# Reading the interface of a minibinder, mutation by mutation

The target is the abasic site processing protein of Fictibacillus aquaticus, or possibly one domain of it.

Target sequence: MINGLITAITSWLVLSCSDSFIQSKGDDYMCGRYFLYADIEVIVDAFDLDQELEYEKRYNIAPSQGVLAVVAGRNAYKAGYLEWGYPVFYEGKAKPVINARAETVSEKQSFRESFAKRRCLILTSGYYEWRPEGRGKQPYRFTKRDEGLFAFAGIWTRNPEKKEKPAACAILTKQADHFFEPYHHRMPMFMSIEEGKKWLSYHDDELTRNSELKLEAIPVSAAVNNVKNNEPGCIEPITN

Starting binder sequence: MNPKQFDAQFRIIDEADKEVNAKIAELKRTGGDPEEIAEYEQLAKALDKADVALQLLEQMYDFKRYGR

Backbone model:
């Protein structure tokens, strides 16, 4: 029975994945673009940070870039930059992934140690998602109505093969609810700052609870499609 | 492959992984045959590899050539 099950799973995966196993490129990922333009004072006050941060507002943050994150230190929160591209190992090589599925993050070999020991919050003012529309796709931004600061739940680790590289992170995702499902079948696990502090204190009940945050979806221009575009125009609403 | 097919495939792997790891734990707790434990541990490693492959494939499809 168990050997027959493994054979079936292995054969099915080979057939389903037979074309190619291709490294991702840094363009249009699910939950793979976001922005952070909160004033530094808001960020500092939210976590009572006692540190100098090099910070610049960014309107089009993409995978492989350094992202501003907060971790729980021994006696205080600490902010710093993590590379967005968590290392998973496949065929003896580290491959970057930008997301981890919250439904199983505590159990999977790649993630469970980081889930238990290395949680972070990735700070955000909002994120983009591309809604399929006819033959193309329309970028939308998702923000709080007051356009204020919030966060994604994340995990981080160091790449053991490259000790000089910065630590790297992934954003937790979950199945999209009714509001988000038209844009993508998955959604980031976003949190208010207060919900995020519970996440950083390792309270597991946050994984089963939907955030109390209400985000709004607003269409934006195709300017954001170019990953090199870091202008405030990326977040400007358009009229339908 | 569509998004619901990816979710279904992850569920299959997740359920198999749970069953295999539960069996390993039972065999270790009851002093089971070391060779049988090793066989189940090899199956668990194969499931971990399949999960990583599926994650990388899903990420490639989200990046997708046809969705640019």
């Amino acid at each position: 029975m168990i050997n027959g099950l493994i054979t079936a799973i292995t054969s099915w995966l080979v057939l389903s994945c037979s074309d190619s196993f291709i490294q991702s490129k840094g363009d249009d990922y699910m939950c793979g673009r976001y922005f952070l333009y909160a004033d530094i004072e808001v960020i500092v006050d939210a976590f009572d940070l006692d540190q100098e941060l090099e910070y610049e507002k960014r309107y089009n943050i993409a995978p492989s870039q350094g992202v501003l994150a907060v971790v729980a230190g021994r006696n205080a929160y600490k902010a710093g930059y993590l590379e967005w591209g968590y290392p998973v190992f496949y065929e003896g090589k580290a491959k970057p992934v930008i997301n981890a599925r919250a439904e199983t993050v505590s159990e999977k070999q790649s993630f469970r140690e980081s889930f238990a020991k290395r949680r972070c919050l990735i700070l955000t003012s909002g994120y983009y998602e591309w809604r399929p529309e006819g033959r193309g796709k329309q970028p939308y931004r998702f923000t709080k109505r007051d356009e204020g600061l919030f966060a994604f739940a994340g995990i981080w680790t160091r790449n053991p093969e490259k000790k000089e590289k910065p630590a790297a992170c992934a954003i937790l995702t979950k199945q999209a609810d009714h509001f988000f499902e038209p844009y993508h079948h998955r959604m980031p696990m976003f949190m208010s700052i207060e919900e995020g502090k519970k996440w950083l204190s390792y309270h597991d009940d946050e994984l089963t609870r939907n955030s109390e945050l209400k985000l709004e979806a607003i269409p934006v221009s195709a300017a954001v499609n170019n990953v090199k575009n870091n202008e405030p125009g990326c977040i400007e609403p358009i009229t339908n | 492959m569509n998004p619901k097919q990816f979710d279904a495939q992850f569920r299959i792997i997740d359920e198999a992984d749970k069953e295999v790891n539960a069996k390993i734990a039972e065999l270790k707790r009851t002093g089971g045959d070391p060779e049988e434990i090793a066989e189940y541990e090899q199956l668990a490693k194969a499931l971990d590899k399949a999960d990583v492959a599926l994650q990388l494939l899903e990420q490639m499809y989200d990046f997708k050539r046809y969705g640019r």

The binder has 68 residues and meets the target with two helices. Helix 1 runs past a charged patch that includes target R101 and K108. Helix 2 lies against the target's N-terminal helix and the strands bearing V88, Y90 and K95 to V97.

Nothing here comes from measurement: structures and outcomes alike are computed. Each step is compared with the reference, meaning the best design so far.

## 1. D48N + K49Q

Both mutations remove a charge from helix 2. Binder D48 rests against target Q109, while binder K49 lies on target Y90 and forms a salt bridge with E91. Introducing D48N + K49Q raises the predicted affinity, and this variant becomes the reference.

N48 still touches target Q109. Q49 stays on target Y90 but trades the salt bridge for hydrogen bonds to the backbone of F89 and E91. Elsewhere, binder L56 loses target F21. An amide that both donates and accepts hydrogen bonds plausibly suits this stretch of backbone, but neither mutation can be credited alone.

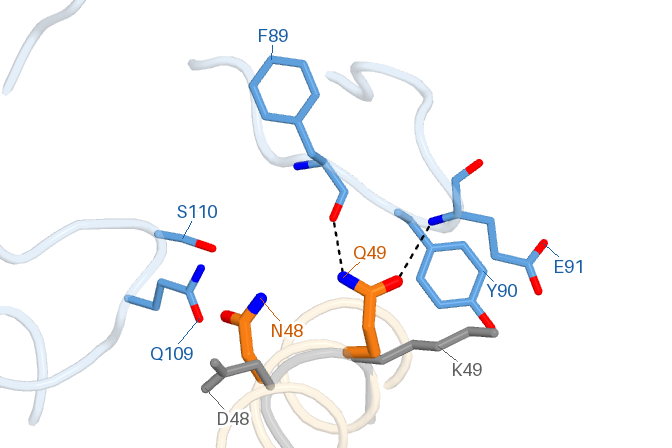
D48N + K49Q, with old side chains in gray, new ones in orange, and target F89, Y90, E91, Q109 and S110 in blue. These views use one predicted model apiece and draw its polar contacts as dashes; the discussion ignores those that don't recur across predictions.

## 2. K45E

This mutation reverses the charge of binder K45, a helix 2 residue with no lasting hold on the target. Think of K45E as neutral for predicted binding, so the reference stays. The glutamate only grazes target Q109, and probably sits too far out for its charge to matter.

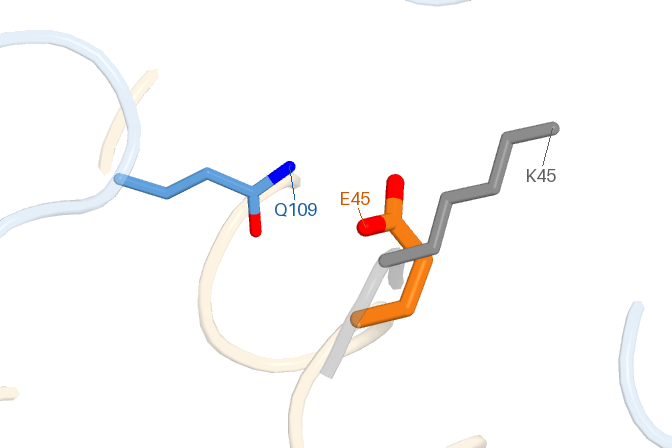
K45E beside target Q109.

## 3. Q59M

Binder Q59, in helix 2, touches target Y29 and hydrogen-bonds to the backbone of P96 and I98. When Q59M is introduced, the modelled complex is weaker, and the mutation is dropped.

Methionine settles against target V97, but it has no amide. The likely cost is that the target's backbone groups lose their polar partner, which a nonpolar contact does not repay.

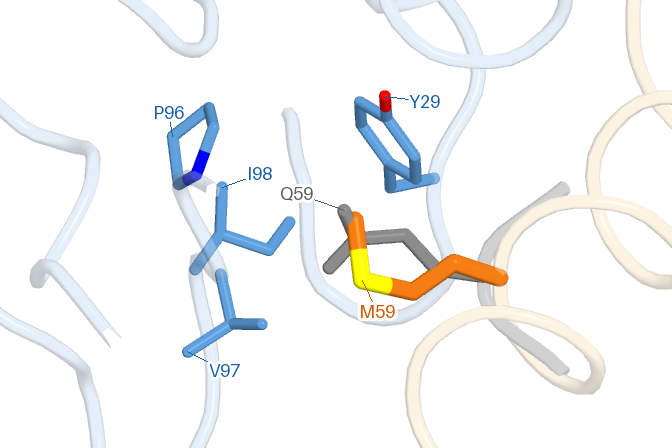
Q59M with target Y29, P96, V97 and I98.

## 4. R65N

Near the end of helix 2, binder R65 hydrogen-bonds through its backbone to target K137. The prediction for R65N: binding is left as it is, and so is the reference. N65 makes only faint contact with K137, suggesting that neither the arginine nor that hydrogen bond contributes much here.

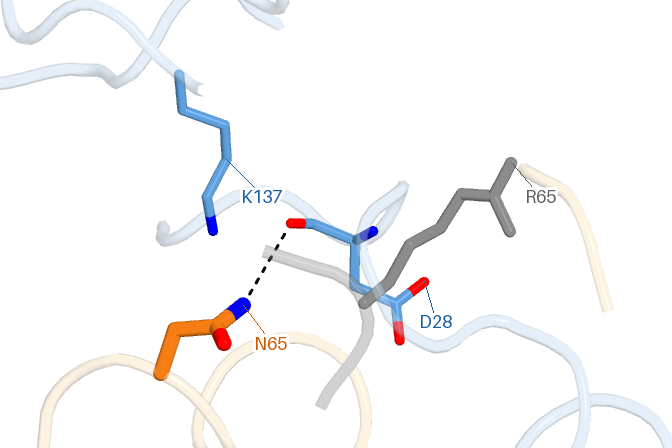
R65N near target D28 and K137, with the old binder laid onto the new pose.

## 5. M60W

Binder M60, in helix 2, leans on target F21. Introducing M60W keeps the computed affinity about level, and the reference retains methionine. Tryptophan meets the same phenylalanine, so there appears to be room for a larger hydrophobic group but no reward for it.

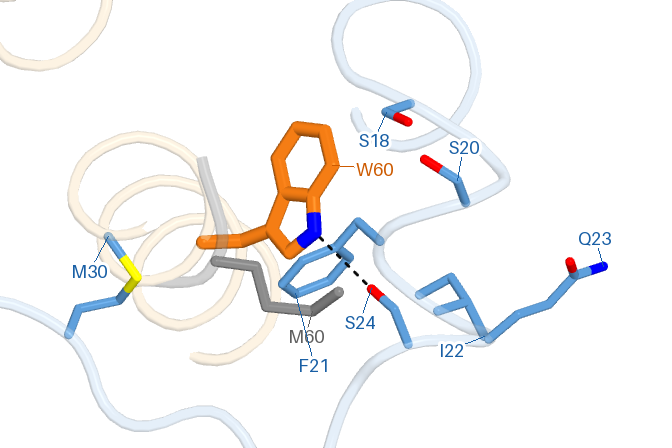
M60W with target F21 and its neighbours, including S20, I22 and M30.

## 6. F63T

In the reference, the ring of binder F63 in helix 2 lies against target K25 and D28. F63T is best read as neutral for predicted binding and is not kept. The smaller threonine just brushes target Y29. Since the ring can go at so little cost, its contacts are probably peripheral.

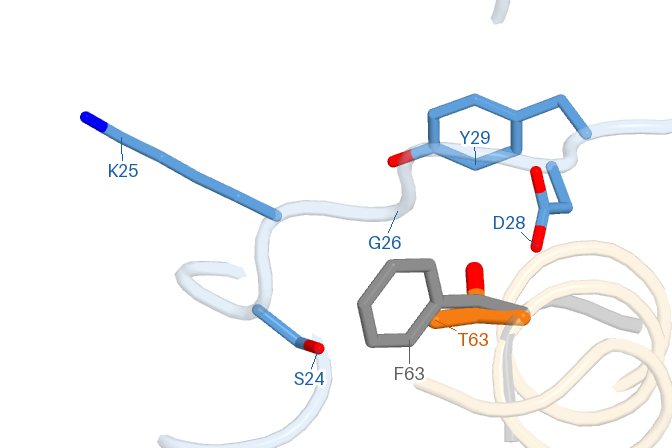
F63T alongside target S24, K25, G26, D28 and Y29.

## 7. K64Y

Binder K64, late in helix 2, has no consistent partner on the target. With K64Y in place, the modelled complex is essentially no different, and the reference holds. Tyrosine does reach target F21, a reminder that an added contact need not improve a design.

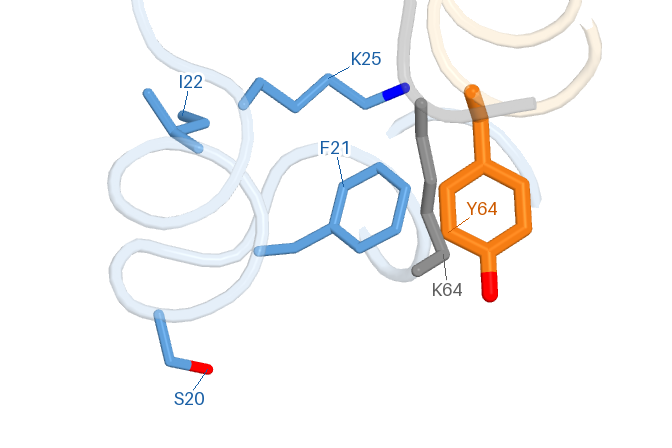
K64Y with target S20, F21, I22 and K25.

## 8. D14H

On helix 1, binder D14 touches target T104 and forms a salt bridge with K108. The computed result for D14H: binding stays much as it was, and aspartate remains in the reference.

Histidine keeps target T104 and, in place of the salt bridge, rests on and hydrogen-bonds to E107. Binder I13 also gains target L13, and binder E39 gains target I2. These gains may roughly offset the lost charge pair.

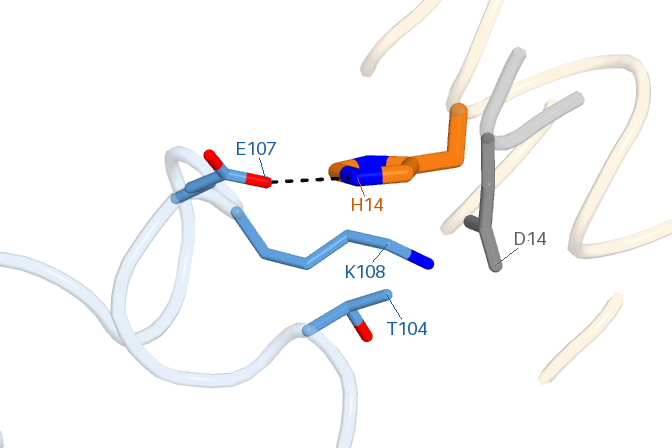
D14H with target T104, E107 and K108.

## 9. Q59L + K64R

Both positions are in helix 2. Binder Q59 contacts target Y29 and the backbone of P96 and I98, whereas binder K64 has no steady partner. Introducing Q59L + K64R sharply lowers the predicted affinity, and the pair is discarded.

The binder can no longer be placed reliably, so its new contacts cannot be read. Q59L is the likelier cause, because leucine, like methionine in step 3, cannot make glutamine's hydrogen bonds. Still, K64R is not tested alone and may contribute.

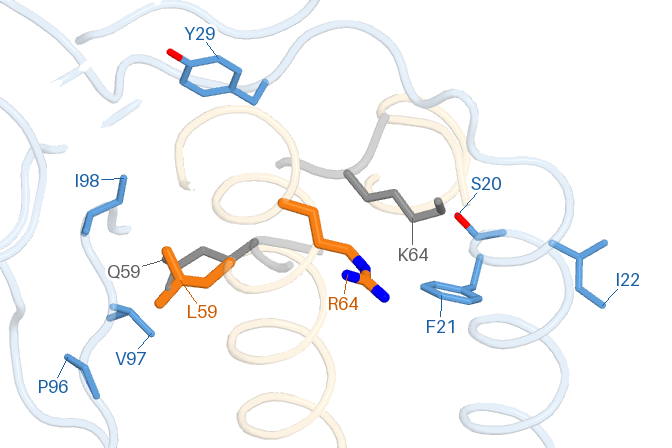
Q59L + K64R with target residues including F21, Y29, P96, V97 and I98.

## 10. L57I

Binder L57, in helix 2, sits against target C17 and F21. Think of L57I as an even trade in predicted binding, leaving the reference unchanged. Isoleucine, which branches closer to the backbone, keeps only C17. The exact shape of leucine seems unimportant here.

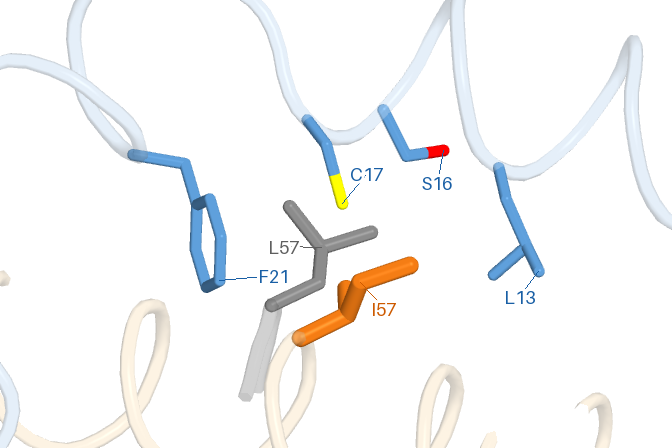
L57I among target L13, S16, C17 and F21.

## 11. Q9I + D51Q

Binder Q9, in helix 1, touches target W12. Binder D51, in helix 2, lies against target K108 and forms a salt bridge with it. When Q9I + D51Q is introduced, the complex is predicted to be about as tight, and neither mutation is carried forward.

The new isoleucine finds no lasting contact, and Q51 touches target K108 without the salt bridge. The binder also shifts, bringing its K18 into a salt bridge with target E107, its A53 onto target T10 and its L57 onto target L13. This rearrangement may compensate for the losses.

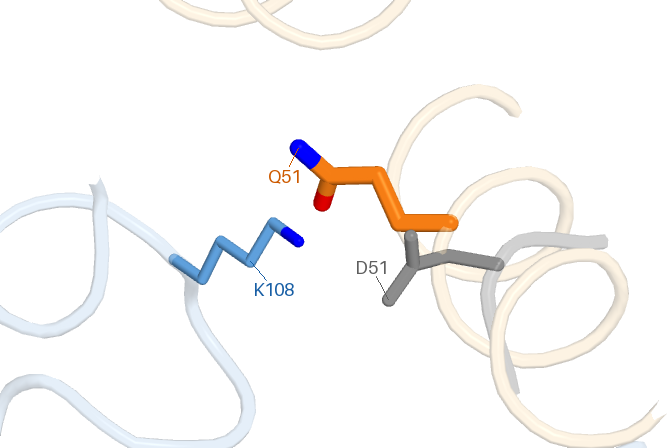
D51Q next to target K108.

## 12. D14N + F63L

Binder D14 in helix 1 meets target T104 and pairs with K108, while binder F63 in helix 2 meets target K25 and D28. The prediction for D14N + F63L: no appreciable change in binding, and no new reference.

N14 hydrogen-bonds to target K108, and L63 scarcely reaches target D28. As in steps 6 and 8, neither the ring nor the charge appears essential.

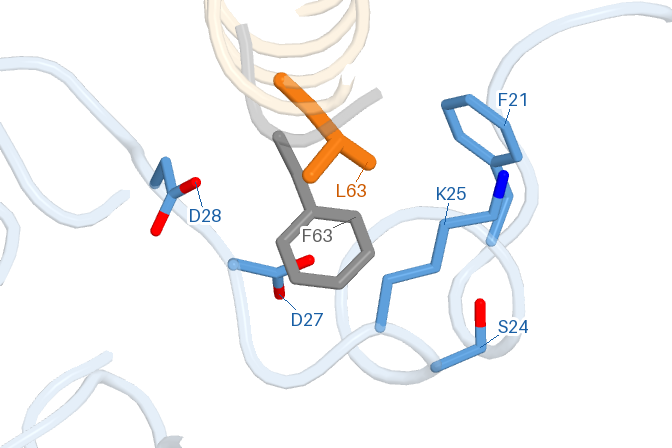
F63L with target F21, S24, K25, D27 and D28.

## 13. F10Y

Binder F10, in helix 1, lies against target R101. Introducing F10Y preserves the expected affinity, so phenylalanine stays.

Tyrosine makes the same contact, as one might expect of an aromatic ring beside arginine. Binder E58 loses its salt bridge to target R101, and binder R65 approaches the likewise positive target K137. Both changes look unfavorable, yet neither shows in the outcome.

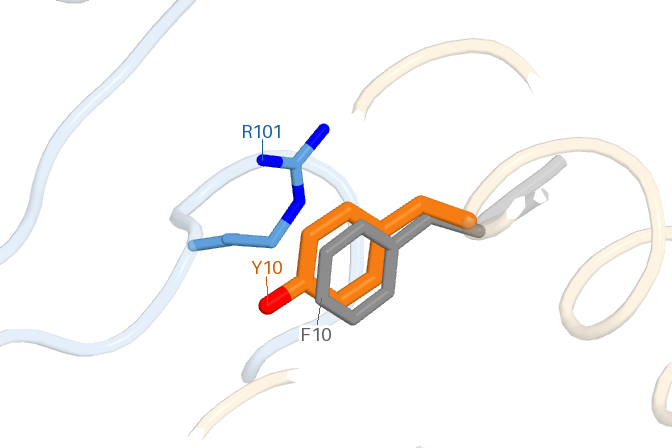
F10Y beside target R101.

## 14. K18R

Binder K18, in helix 1, only skims target E107. Think of K18R as an upgrade to predicted binding; it joins the reference.

Arginine lies along target E107 and forms a salt bridge with it, while binder R68 picks up target N225. The charge is unchanged, so the benefit probably comes from arginine's longer reach and its flat guanidinium group, which pairs well with a carboxylate.

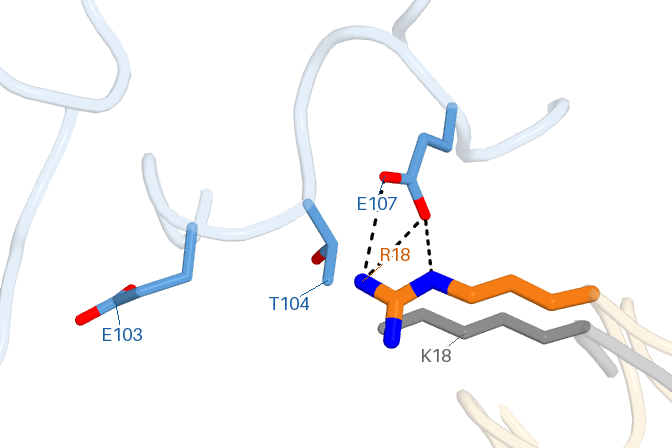
K18R with target E103, T104 and E107.

## 15. L57E

In the current reference, binder L57 of helix 2 rests on target S16. When L57E is introduced, the modelled complex is tighter, and this variant becomes the reference.

E57 lies against target C17 and F21. Nearby, binder E58 gains a hydrogen bond to target H185 and binder D62 to target H184, while binder Q55 loses target V97. The glutamate's own contacts do not explain why a charge should help. The benefit may be indirect, through the way helix 2 sits against the histidines.

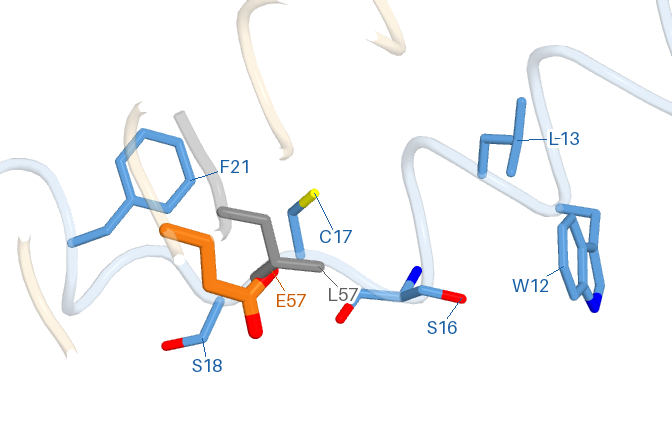
L57E among target residues including L13, S16, C17 and F21.

## 16. L43W + A53M

Both mutations add bulk to helix 2, where binder L43 touches target I6 and binder A53 touches target C17 and Y90. The computed result for L43W + A53M: binding is about the same, and the reference stands.

Each keeps its partners, with W43 adding target N3 and M53 adding target F21. Binder I12 also reaches target I9. The surface seems to accommodate larger side chains without favoring them.

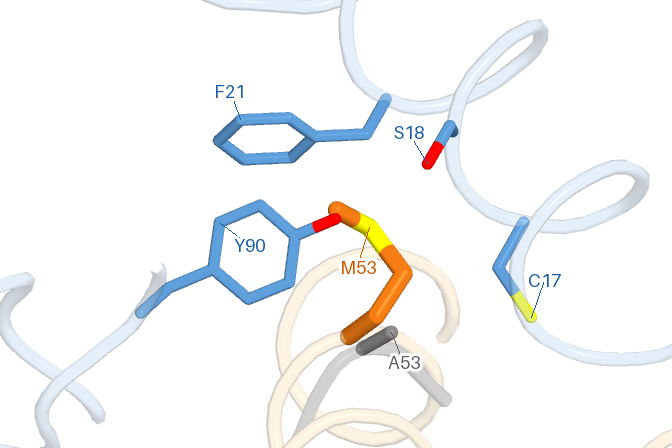
A53M with target C17, S18, F21 and Y90.

## 17. F10Y + R65L

Binder F10 in helix 1 rests on target R101, and the backbone of binder R65 in helix 2 hydrogen-bonds to target K137. Introducing F10Y + R65L lowers the predicted affinity, so the pair is set aside.

Both contacts survive. Binder E57 gains target S20 and binder M60 loses target F21, which offers no clear explanation. F10Y and R65N were each neutral on an earlier reference, so the cause could be the leucine, the combination or the changed background.

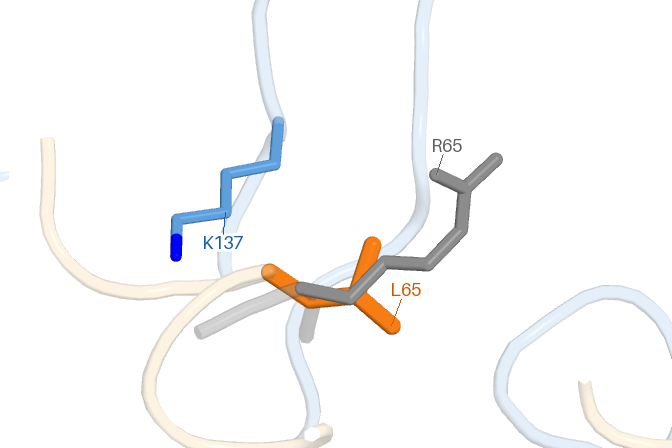
R65L near target K137.

## 18. L43W

Binder L43, the helix 2 partner of target I6, now changes alone. Think of L43W as neutral for predicted binding; the reference keeps leucine.

This time tryptophan makes no persistent contact. Elsewhere, binder I12 gains target I9, binder Q59 hydrogen-bonds to target Y29, and binder F63 touches target D28. Together with step 16, this suggests that little depends on the packing at binder position 43.

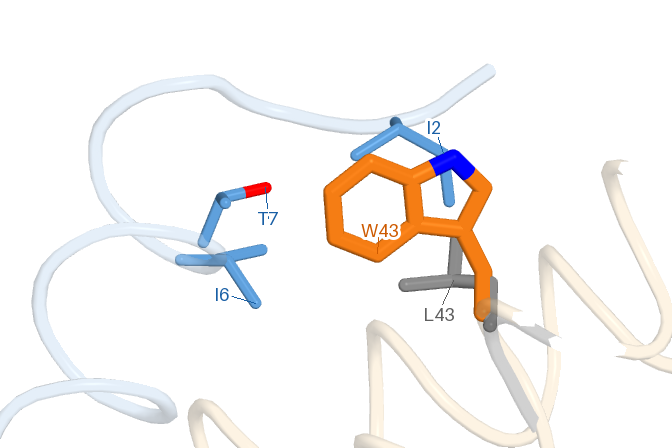
L43W with target I2, I6 and T7.

## What this target wants from a binder

The best variant of the series carries K18R + D48N + K49Q + L57E. It ranks far above the start in predicted binding, and its interface is modelled with confidence.

Final binder sequence: MNPKQFDAQFRIIDEADREVNAKIAELKRTGGDPEEIAEYEQLAKALNQADVALQLEEQMYDFKRYGR

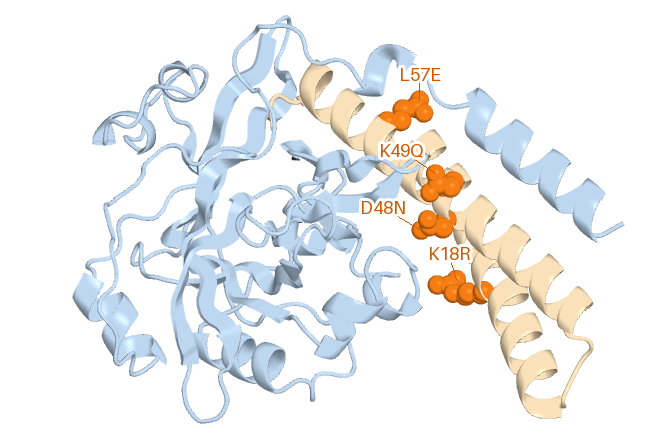
The whole final complex, with the target pale blue, the binder pale orange, and the side chains that differ from the start as orange spheres.

The predictions favor amides that hydrogen-bond to the target's backbone. Binder Q59, facing target P96 and I98, is the clearest case, since both variants with a nonpolar residue there fare worse. Binder Q49 plays a similar part at target F89 and E91, although it is supported only jointly with N48, which hydrogen-bonds to target S110 in the final model.

At the charged patch, the predictions prefer arginine to lysine at binder position 18, opposite target E107. Binder D7 and E58 pair with target R101, and binder D14 and D51 with target K108, though the latter acids each tolerate a neutral polar replacement in the variants tried. At binder position 57, glutamate is favored over leucine, perhaps indirectly.

Nonpolar binder residues V52, A53, L56 and M60 cover the target surface around C17, F21, V88 and Y90. Extra bulk at binder positions 43, 53, 60 and 64 brings no predicted gain, and positions 45 and 63 look permissive. The predictions advise against replacing the amide at position 59 with a hydrophobic side chain, and against combining F10Y with R65L.